# Mutating a nanobody against a Sphingobacterium DUF4286 domain-containing protein

Target, a DUF4286 domain-containing protein from Sphingobacterium: MYMYNISIIVEDSAQADALNWITSSYLPNLPVQHKPQLLNLLDSPHEGHTYSLQLKFDERDTLEDFKSEYLYQLQNYLATNHPERAFIFDSTMKYL

Starting nanobody, numbered sequentially along the chain: EVQLVESGGGVVQPGGSLRLSCAASGFIPRYVPSYWYRQAAGIERELIASINSSGSTDYVDSVKGRFTISRDNSENTMYLQMNSLRAEDTGLYYCASKYLDESEDVIELLLYWGQGTLVTVSS

The two are predicted to dock like this:
């Protein structure tokens, strides 16, 4: 089993709009089998607001499919609507 | 608390019709994708119909043309119209909906389920 984390870092000026889109448009359309959870990351070394979107995967092939469809949608939204004001990076972790 | 309650199940002859209802209580007025599943004895639950947030529908081949999913958001109710029923349609029918659960600590995407309503198609 794998945990996939997407850190979403947004400047204060973009925070309200980005969070609203994530909760009203992005999250509801994600595959529920991966148990998506959105958290506010406290004590982030980045200025602005950092959110952690966490998902669980049984297989890496399914994770790659998720990246090609859903991670791309998130990247495209931020690049289009909040250029240079929002950034993402991801990490994949394996449960011990 | 959010609850889904199915109704409208019963016994019907082959070729007959039934309309299932799925009423939501405690619903927040946000439109989310919703589903009908069925479970025949000894088989895992099968997704048979879906309706997304924009109202677009999808069906498995075995029910396409016979079953229709619909939604009345003013009454927080989803429906499954089942026509031309066959013996193989016998089973427990469940509604389910995606829902964003906002607890103190986290926003989670969950799938909420009803209790099921029994449909029996017998000659």
């Amino acid at each position: 089993m794998y945990m996939y984390n997407i850190s979403i870092i947004v400047e204060d000026s973009a925070q309200a709009d980005a969070l609203n889109w994530i909760t009203s448009s992005y999250l509801p359309n994600l595959p529920v089998q991966h148990k998506p959870q959105l958290l506010n990351l406290l004590d982030s070394p980045h200025e602005g607001h950092t959110y952690s979107l966490q998902l669980k995967f049984d297989e890496r092939d399914t994770l790659e499919d998720f990246k090609s469809e859903y991670l791309y949608q998130l990247q495209n939204y931020l690049a289009t609507n909040h250029p240079e004001r929002a950034f993402i990076f991801d990490s994949t972790m394996k449960y011990l | 608390e959010v609850q889904l309650v199915e109704s409208g199940g019963g016994v019907v002859q082959p070729g007959g019709s039934l309309r299932l209802s799925c009423a939501a209580s405690g619903f927040i007025p946000r439109y989310v994708p919703s589903y009908w599943y069925r479970q025949a004895a000894g088989i895992e639950r099968e997704l048979i119909a879906s309706i997304n947030s924009s109202g677009s529908t999808d069906y498995v081949d075995s029910v396409k043309g016979r079953f229709t999913i619909s939604r009345d958001n003013s009454e927080n109710t989803m429906y499954l119209q089942m026509n031309s029923l066959r013996a193989e349609d016998t089973g427990l029918y469940y509604c389910a909906s995606k829902y964003l659960d906002e607890s103190e600590d986290v926003i989670e995407l969950l799938l909420y389920w009803g209790q099921g309503t029994l449909v029996t198609v017998s000659s």

All structures and effects on binding here were computed predictions, not measurements.

## Trial 1: Glu108Tyr

What Glu108Tyr did, basically, was reduce predicted binding. It swapped an acid in the binder's CDR3 loop for an aromatic ring, but neither version docked convincingly, so contacts could not explain the loss.

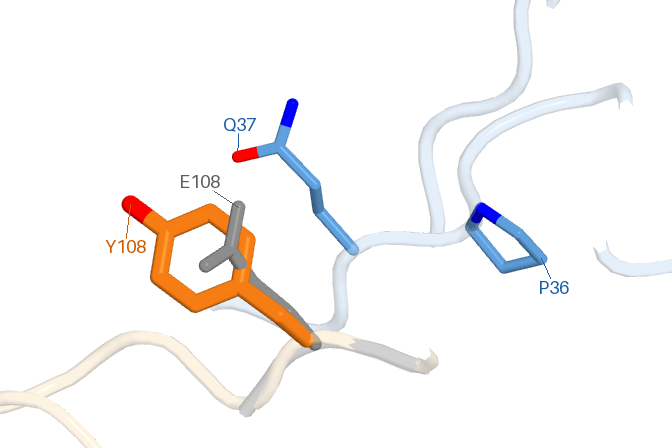
Glu108Tyr, with the old side chain in gray, the new one in orange, and target Pro36 and Gln37 in blue. Each close-up shows one of several predicted models, with close polar atoms joined by dashes; a bond that most other predictions lack is treated as absent in the text.

## Trial 2: Leu109His

Leu109His appeared to impair modelled binding. A polar ring replaced a hydrophobic CDR3 side chain, and the nanobody's placement remained uncertain.

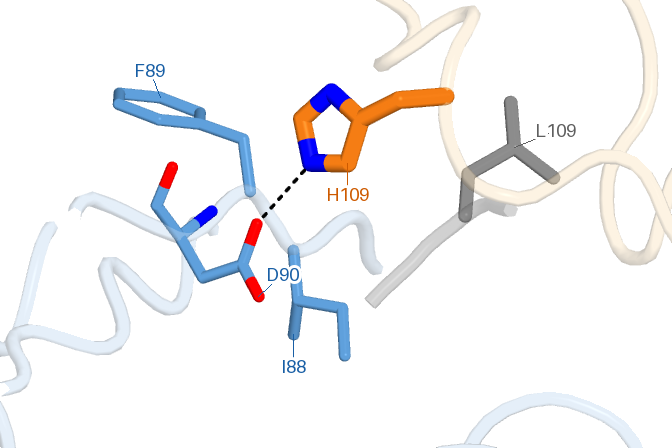
Leu109His near target Ile88, Phe89 and Asp90, with the old binder overlaid on the new pose.

## Trial 3: Leu109Phe

Versus the parent sequence, still the starting design, Leu109Phe was predicted to bind worse. Keeping this position hydrophobic while enlarging it gave no reliable pose either.

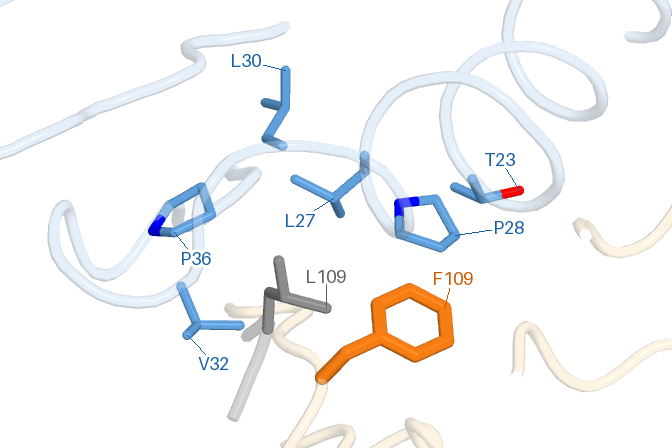
Leu109Phe near target Leu27, Pro28, Val32 and Pro36.

## Trial 4: Arg30Tyr and Leu111Thr

Predicted affinity following Arg30Tyr and Leu111Thr turned out lower. CDR1 lost a positive charge and CDR3 lost some hydrophobic bulk, with no trustworthy interface to interpret.

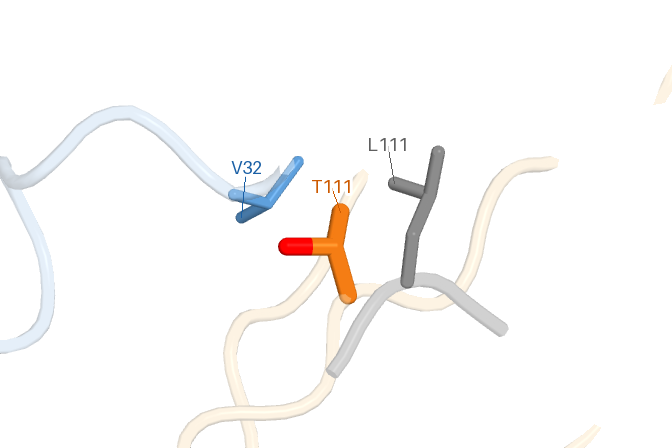
Leu111Thr near target Val32.

## Trial 5: Ile107Tyr, Leu110Trp and Leu111Val

In terms of computed binding, combining Ile107Tyr, Leu110Trp and Leu111Val was a step backward. Adding aromatics to CDR3 while shortening residue 111 left the docking unresolved.

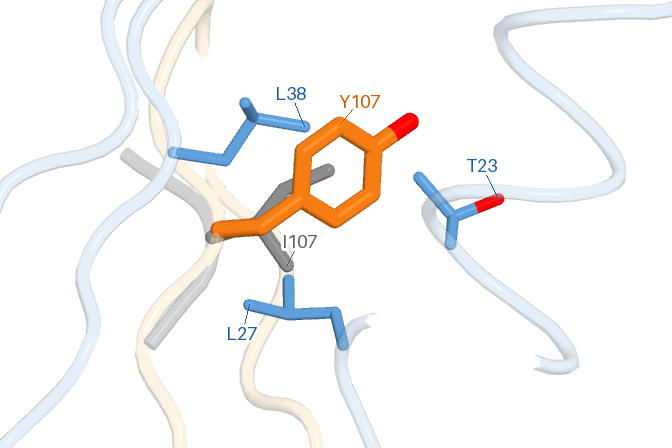
Ile107Tyr near target Thr23, Leu27 and Leu38.

## Trial 6: Pro33Trp, Lys98Leu and Glu108Lys

Together, Pro33Trp, Lys98Leu and Glu108Lys reduced predicted binding. They added bulk to CDR1, removed one CDR3 charge and reversed another, without yielding a dependable pose.

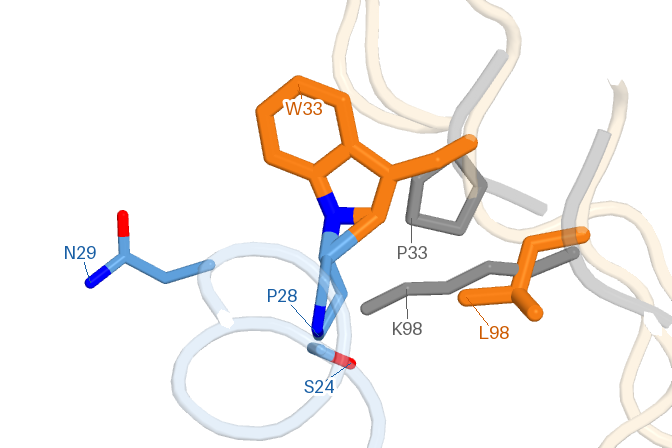
Lys98Leu and Pro33Trp near target Ser24, Pro28 and Asn29, with the old binder overlaid on the new pose.

## Trial 7: Ile107Met and Leu109Met

Ile107Met with Leu109Met appeared to weaken modelled binding. Flexible methionines replaced branched CDR3 side chains, and the complex stayed too uncertain to suggest a cause.

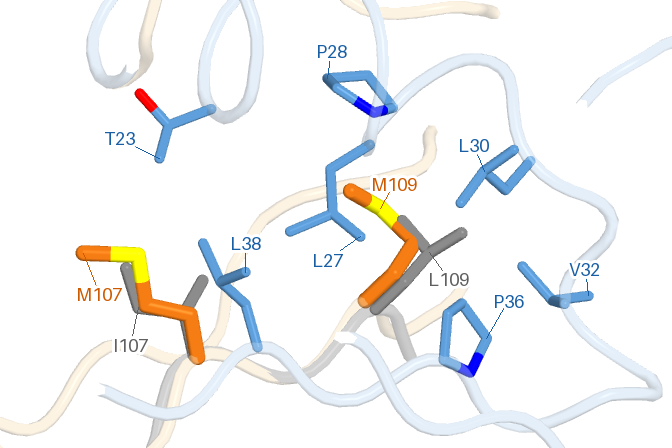
Ile107Met and Leu109Met near target Thr23, Pro28, Val32 and Leu38.

## Trial 8: Leu111Tyr

Versus the parent sequence, Leu111Tyr bound worse in the prediction. The larger, more polar CDR3 side chain did not settle where the nanobody sat.

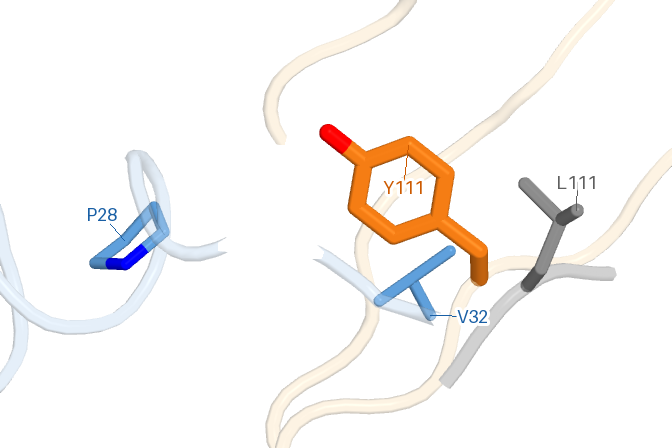
Leu111Tyr near target Pro28 and Val32.

## Trial 9: Asp101Glu and Ile107Trp

Predicted affinity following Asp101Glu and Ile107Trp turned out higher, and this CDR3 double mutant became the parent sequence. A defined interface emerged: binder Trp107 lay against target Leu19 and Thr23 in a helix and Leu38 in a strand, and its backbone hydrogen-bonded to that of Leu38.

The broad indole ring plausibly bridged helix and strand better than isoleucine could. Binder Glu101 made no consistent contact, but the mutations came together, so its contribution could not be excluded.

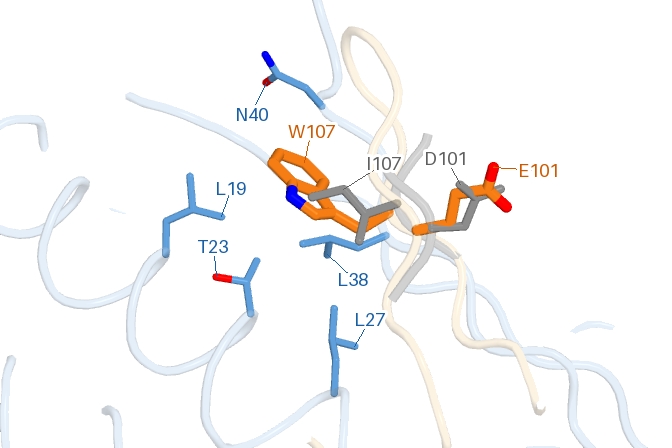
Ile107Trp and Asp101Glu with target Leu19, Thr23, Leu27, Leu38 and Asn40.

## Trial 10: Arg30Ala and Trp107Tyr

For predicted binding, Arg30Ala with Trp107Tyr was a step backward, and the pose became unreliable. Binder Arg30 had only grazed target Thr23, whereas Trp107 had spanned target Leu19, Thr23 and Leu38. That made the smaller, more polar tyrosine the likelier cause, though it was not tested alone.

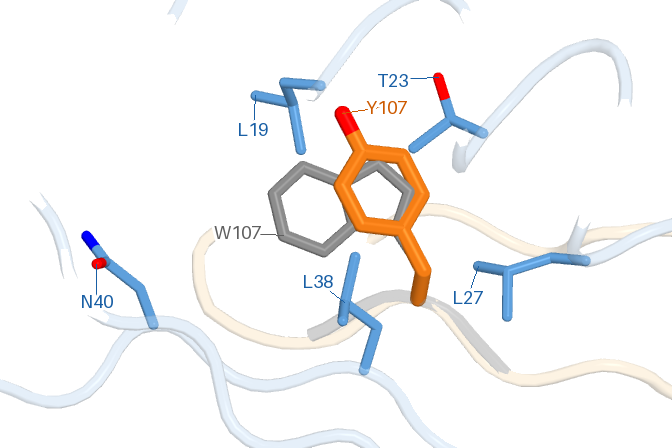
Trp107Tyr near target Leu19, Thr23 and Leu38.

## Trial 11: Pro33Phe

What Pro33Phe did was boost predicted binding, and it was kept. The CDR1 proline had brushed target Pro28, yet phenylalanine found no lasting contact.

Elsewhere, binder Arg30 gained a hydrogen bond to the target's Thr23 backbone and binder Leu109 settled against target Pro28, while binder Lys98 lost its bond to the target's Leu30 backbone. The benefit therefore looked indirect, perhaps because removing a rigid proline let the loops adjust.

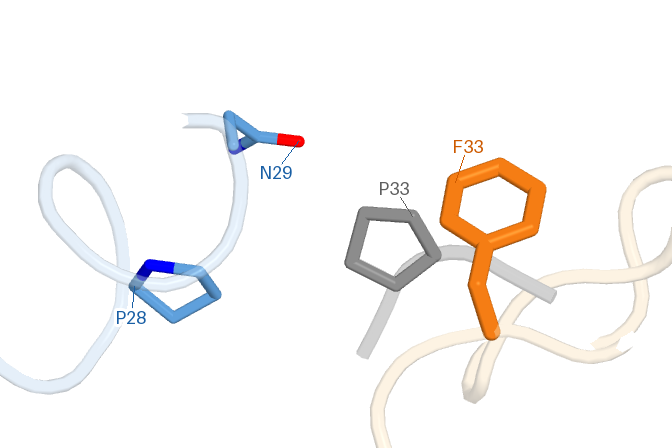
Pro33Phe near target Pro28 and Asn29.

## Trial 12: Lys98Arg and Leu109Trp

Lys98Arg with Leu109Trp appeared to impair modelled binding severely, leaving no credible pose. In the parent's CDR3, Lys98 had hydrogen-bonded to the target's Pro28 backbone and leaned on target Val32. Binder Leu109 had nestled among target Pro28, Val32 and Pro36, pairing backbones with Pro36. Both replacements were larger, so either may have crowded this patch.

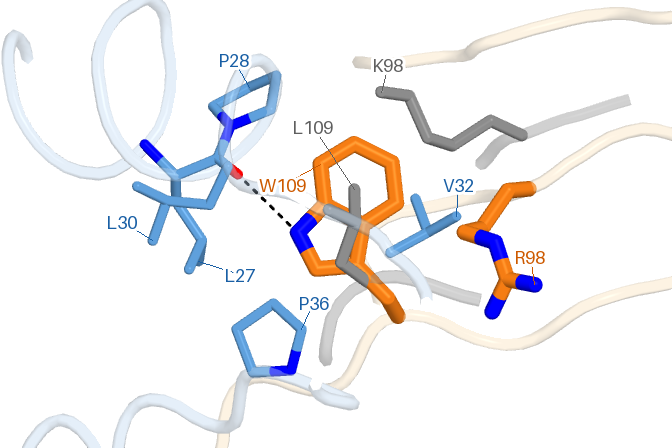
Leu109Trp and Lys98Arg near target Pro28, Val32 and Pro36.

## Trial 13: Asn52Asp, Glu108Ser and Leu110Val

Versus the parent sequence, the combination of Asn52Asp, Glu108Ser and Leu110Val was predicted to bind better, and all three were carried forward. Binder Glu108 had skimmed target Pro36 and Gln37, whereas Ser108 hydrogen-bonded to Gln37.

CDR2 residue 52 had no stable contact before or after, and CDR3 residue 110 still only grazed target Val32. A short hydroxyl side chain beside the target's strand offered the most visible explanation, although no variant isolated it.

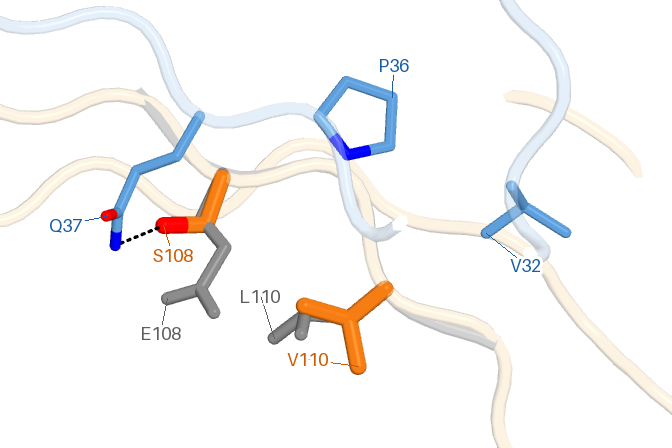
Glu108Ser and Leu110Val near target Val32, Pro36 and Gln37.

## Trial 14: Lys98Met and Trp107Ile

Computed affinity following Lys98Met and Trp107Ile turned out far lower, and the docking became uncertain. Methionine could not supply lysine's hydrogen bond to the target's Pro28 backbone, and isoleucine offered less surface for target Leu19, Thr23 and Leu38. Either loss, or both, could have been responsible.

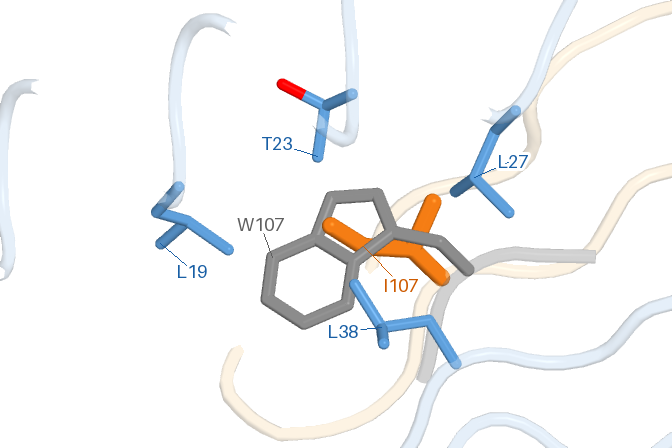
Trp107Ile near target Leu19, Thr23, Leu27 and Leu38.

## Trial 15: Phe33Ala

In terms of predicted binding, Phe33Ala was an improvement and joined the parent sequence. Neither residue touched the target consistently, so contacts did not explain the gain. This CDR1 position may simply have suited a small residue without proline's constraints.

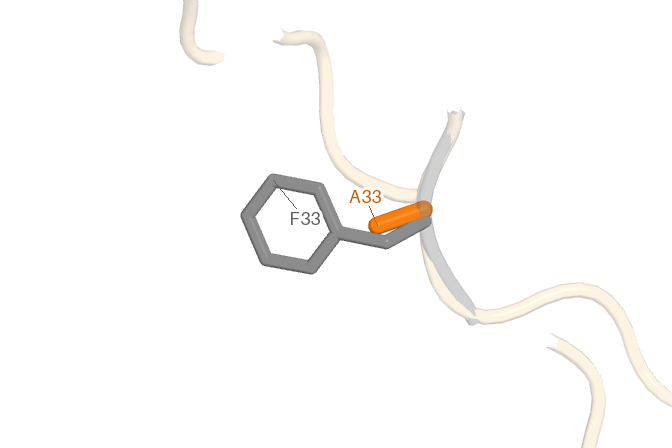
Phe33Ala, with no target residue close enough to be drawn.

## Trial 16: Trp107Ile, Ser108Asp and Leu111Glu

What Trp107Ile, Ser108Asp and Leu111Glu did together was reduce predicted binding. Binder Ile107 kept the backbone bond and packing with target Leu38 and met Leu27, but no longer reached Leu19 or Thr23. Binder Asp108 still hydrogen-bonded to target Gln37, now also resting against it, and binder Glu111 retained leucine's contact with target Val32.

Target Thr23 also lost its contact with binder Leu100 and its bond from binder Arg30, which switched to target Ser24. A looser hold on the helix may have mattered, as may a charge beside the nonpolar Val32.

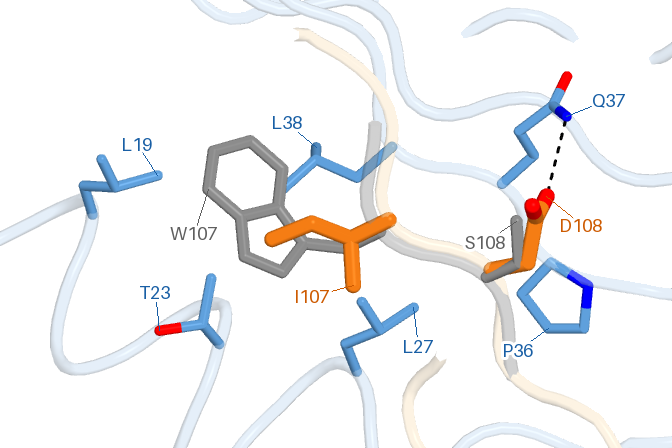
Trp107Ile and Ser108Asp near target Leu19, Thr23, Leu27, Gln37 and Leu38.

## Trial 17: Leu109Asn

Leu109Asn appeared to damage modelled binding badly, and no dependable pose remained. Leucine had filled the space among target Pro28, Val32 and Pro36. Since asparagine was only somewhat smaller, the likely problem was a polar amide facing those nonpolar side chains.

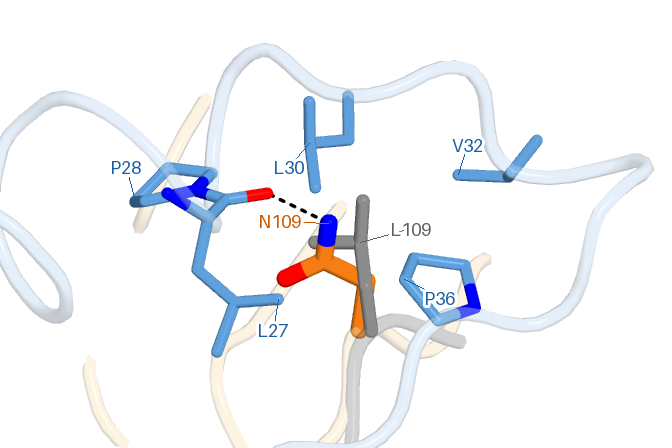
Leu109Asn near target Pro28, Val32 and Pro36.

## Trial 18: Leu100Glu

Versus the parent sequence, Leu100Glu was predicted to bind far worse. The CDR3 leucine had covered target Thr23 and Leu27, while glutamate made only glancing contact with Thr23 and Pro28.

Binder Trp107 also traded target Leu19 and Thr23 for Leu27, and binder Arg30 lost its bond to the Thr23 backbone. A carboxylate was probably too costly to bury against this helix, which would have unsettled its neighbors.

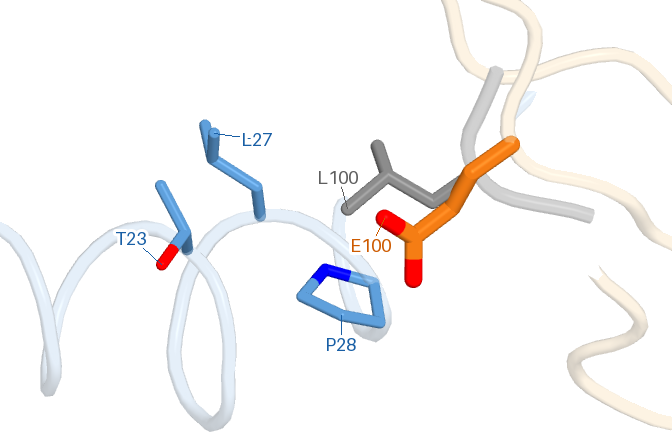
Leu100Glu near target Thr23, Leu27 and Pro28.

## Trial 19: Val106Ile

Predicted affinity following Val106Ile turned out about the same, so valine stayed. In CDR3 it had lain against target Gln37 and Leu39. Isoleucine kept only Gln37, while binder Leu109 picked up target Leu30, changes that may have roughly cancelled.

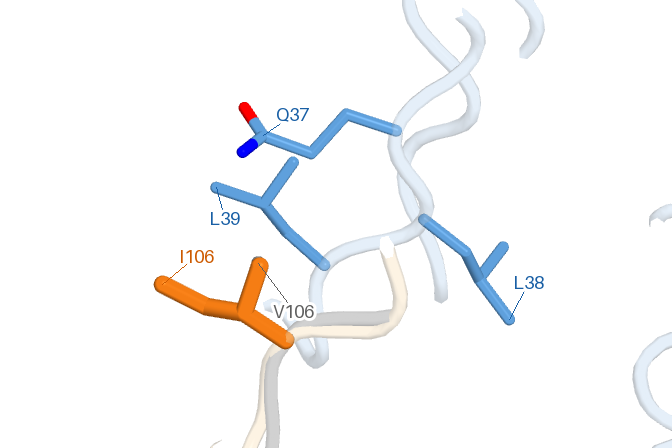
Val106Ile near target Gln37, Leu38 and Leu39.

## The best design and what this target wanted

The best design came from trial 15: EVQLVESGGGVVQPGGSLRLSCAASGFIPRYVASYWYRQAAGIERELIASIDSSGSTDYVDSVKGRFTISRDNSENTMYLQMNSLRAEDTGLYYCASKYLEESEDVWSLVLYWGQGTLVTVSS

It carried Pro33Ala, Asn52Asp, Asp101Glu, Ile107Trp, Glu108Ser and Leu110Val. It was predicted to bind far better than the starting nanobody, with moderate confidence in the interface.

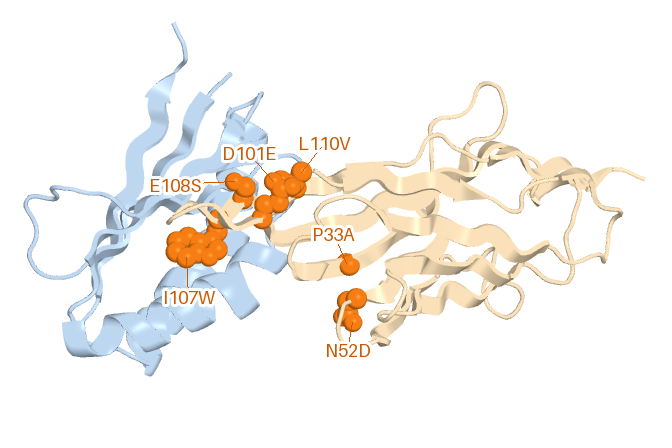
The final complex, with the target pale blue, the binder pale orange and side chains that differ from the start as orange spheres.

The predictions favored a CDR3 running alongside the target's strand, with binder Asp105, Trp107 and Leu109 making backbone hydrogen bonds to target Asn40, Leu38 and Pro36, respectively. Hydrophobic binder side chains filled in around this pairing: a broad tryptophan at 107 between helix and strand, leucine at 100 against the helix, and leucine at 109 among target Pro28, Val32 and Pro36. At the edges, binder Leu111 met target Val32, the binder's own Val32 met target Pro28, and position 106 accepted valine or isoleucine.

The favored designs also had hydrogen bond donors, Arg30 and Lys98, reaching the target's backbone, and a small polar residue at 108 facing target Gln37. Alanine fared best at binder position 33 despite making no steady contact. The clearest things to avoid were a negative charge at binder position 100 and a polar side chain at 109. Aromatics at 109, smaller residues at 107 and replacements for Lys98 were also disfavored, though that evidence came mostly from combined mutations.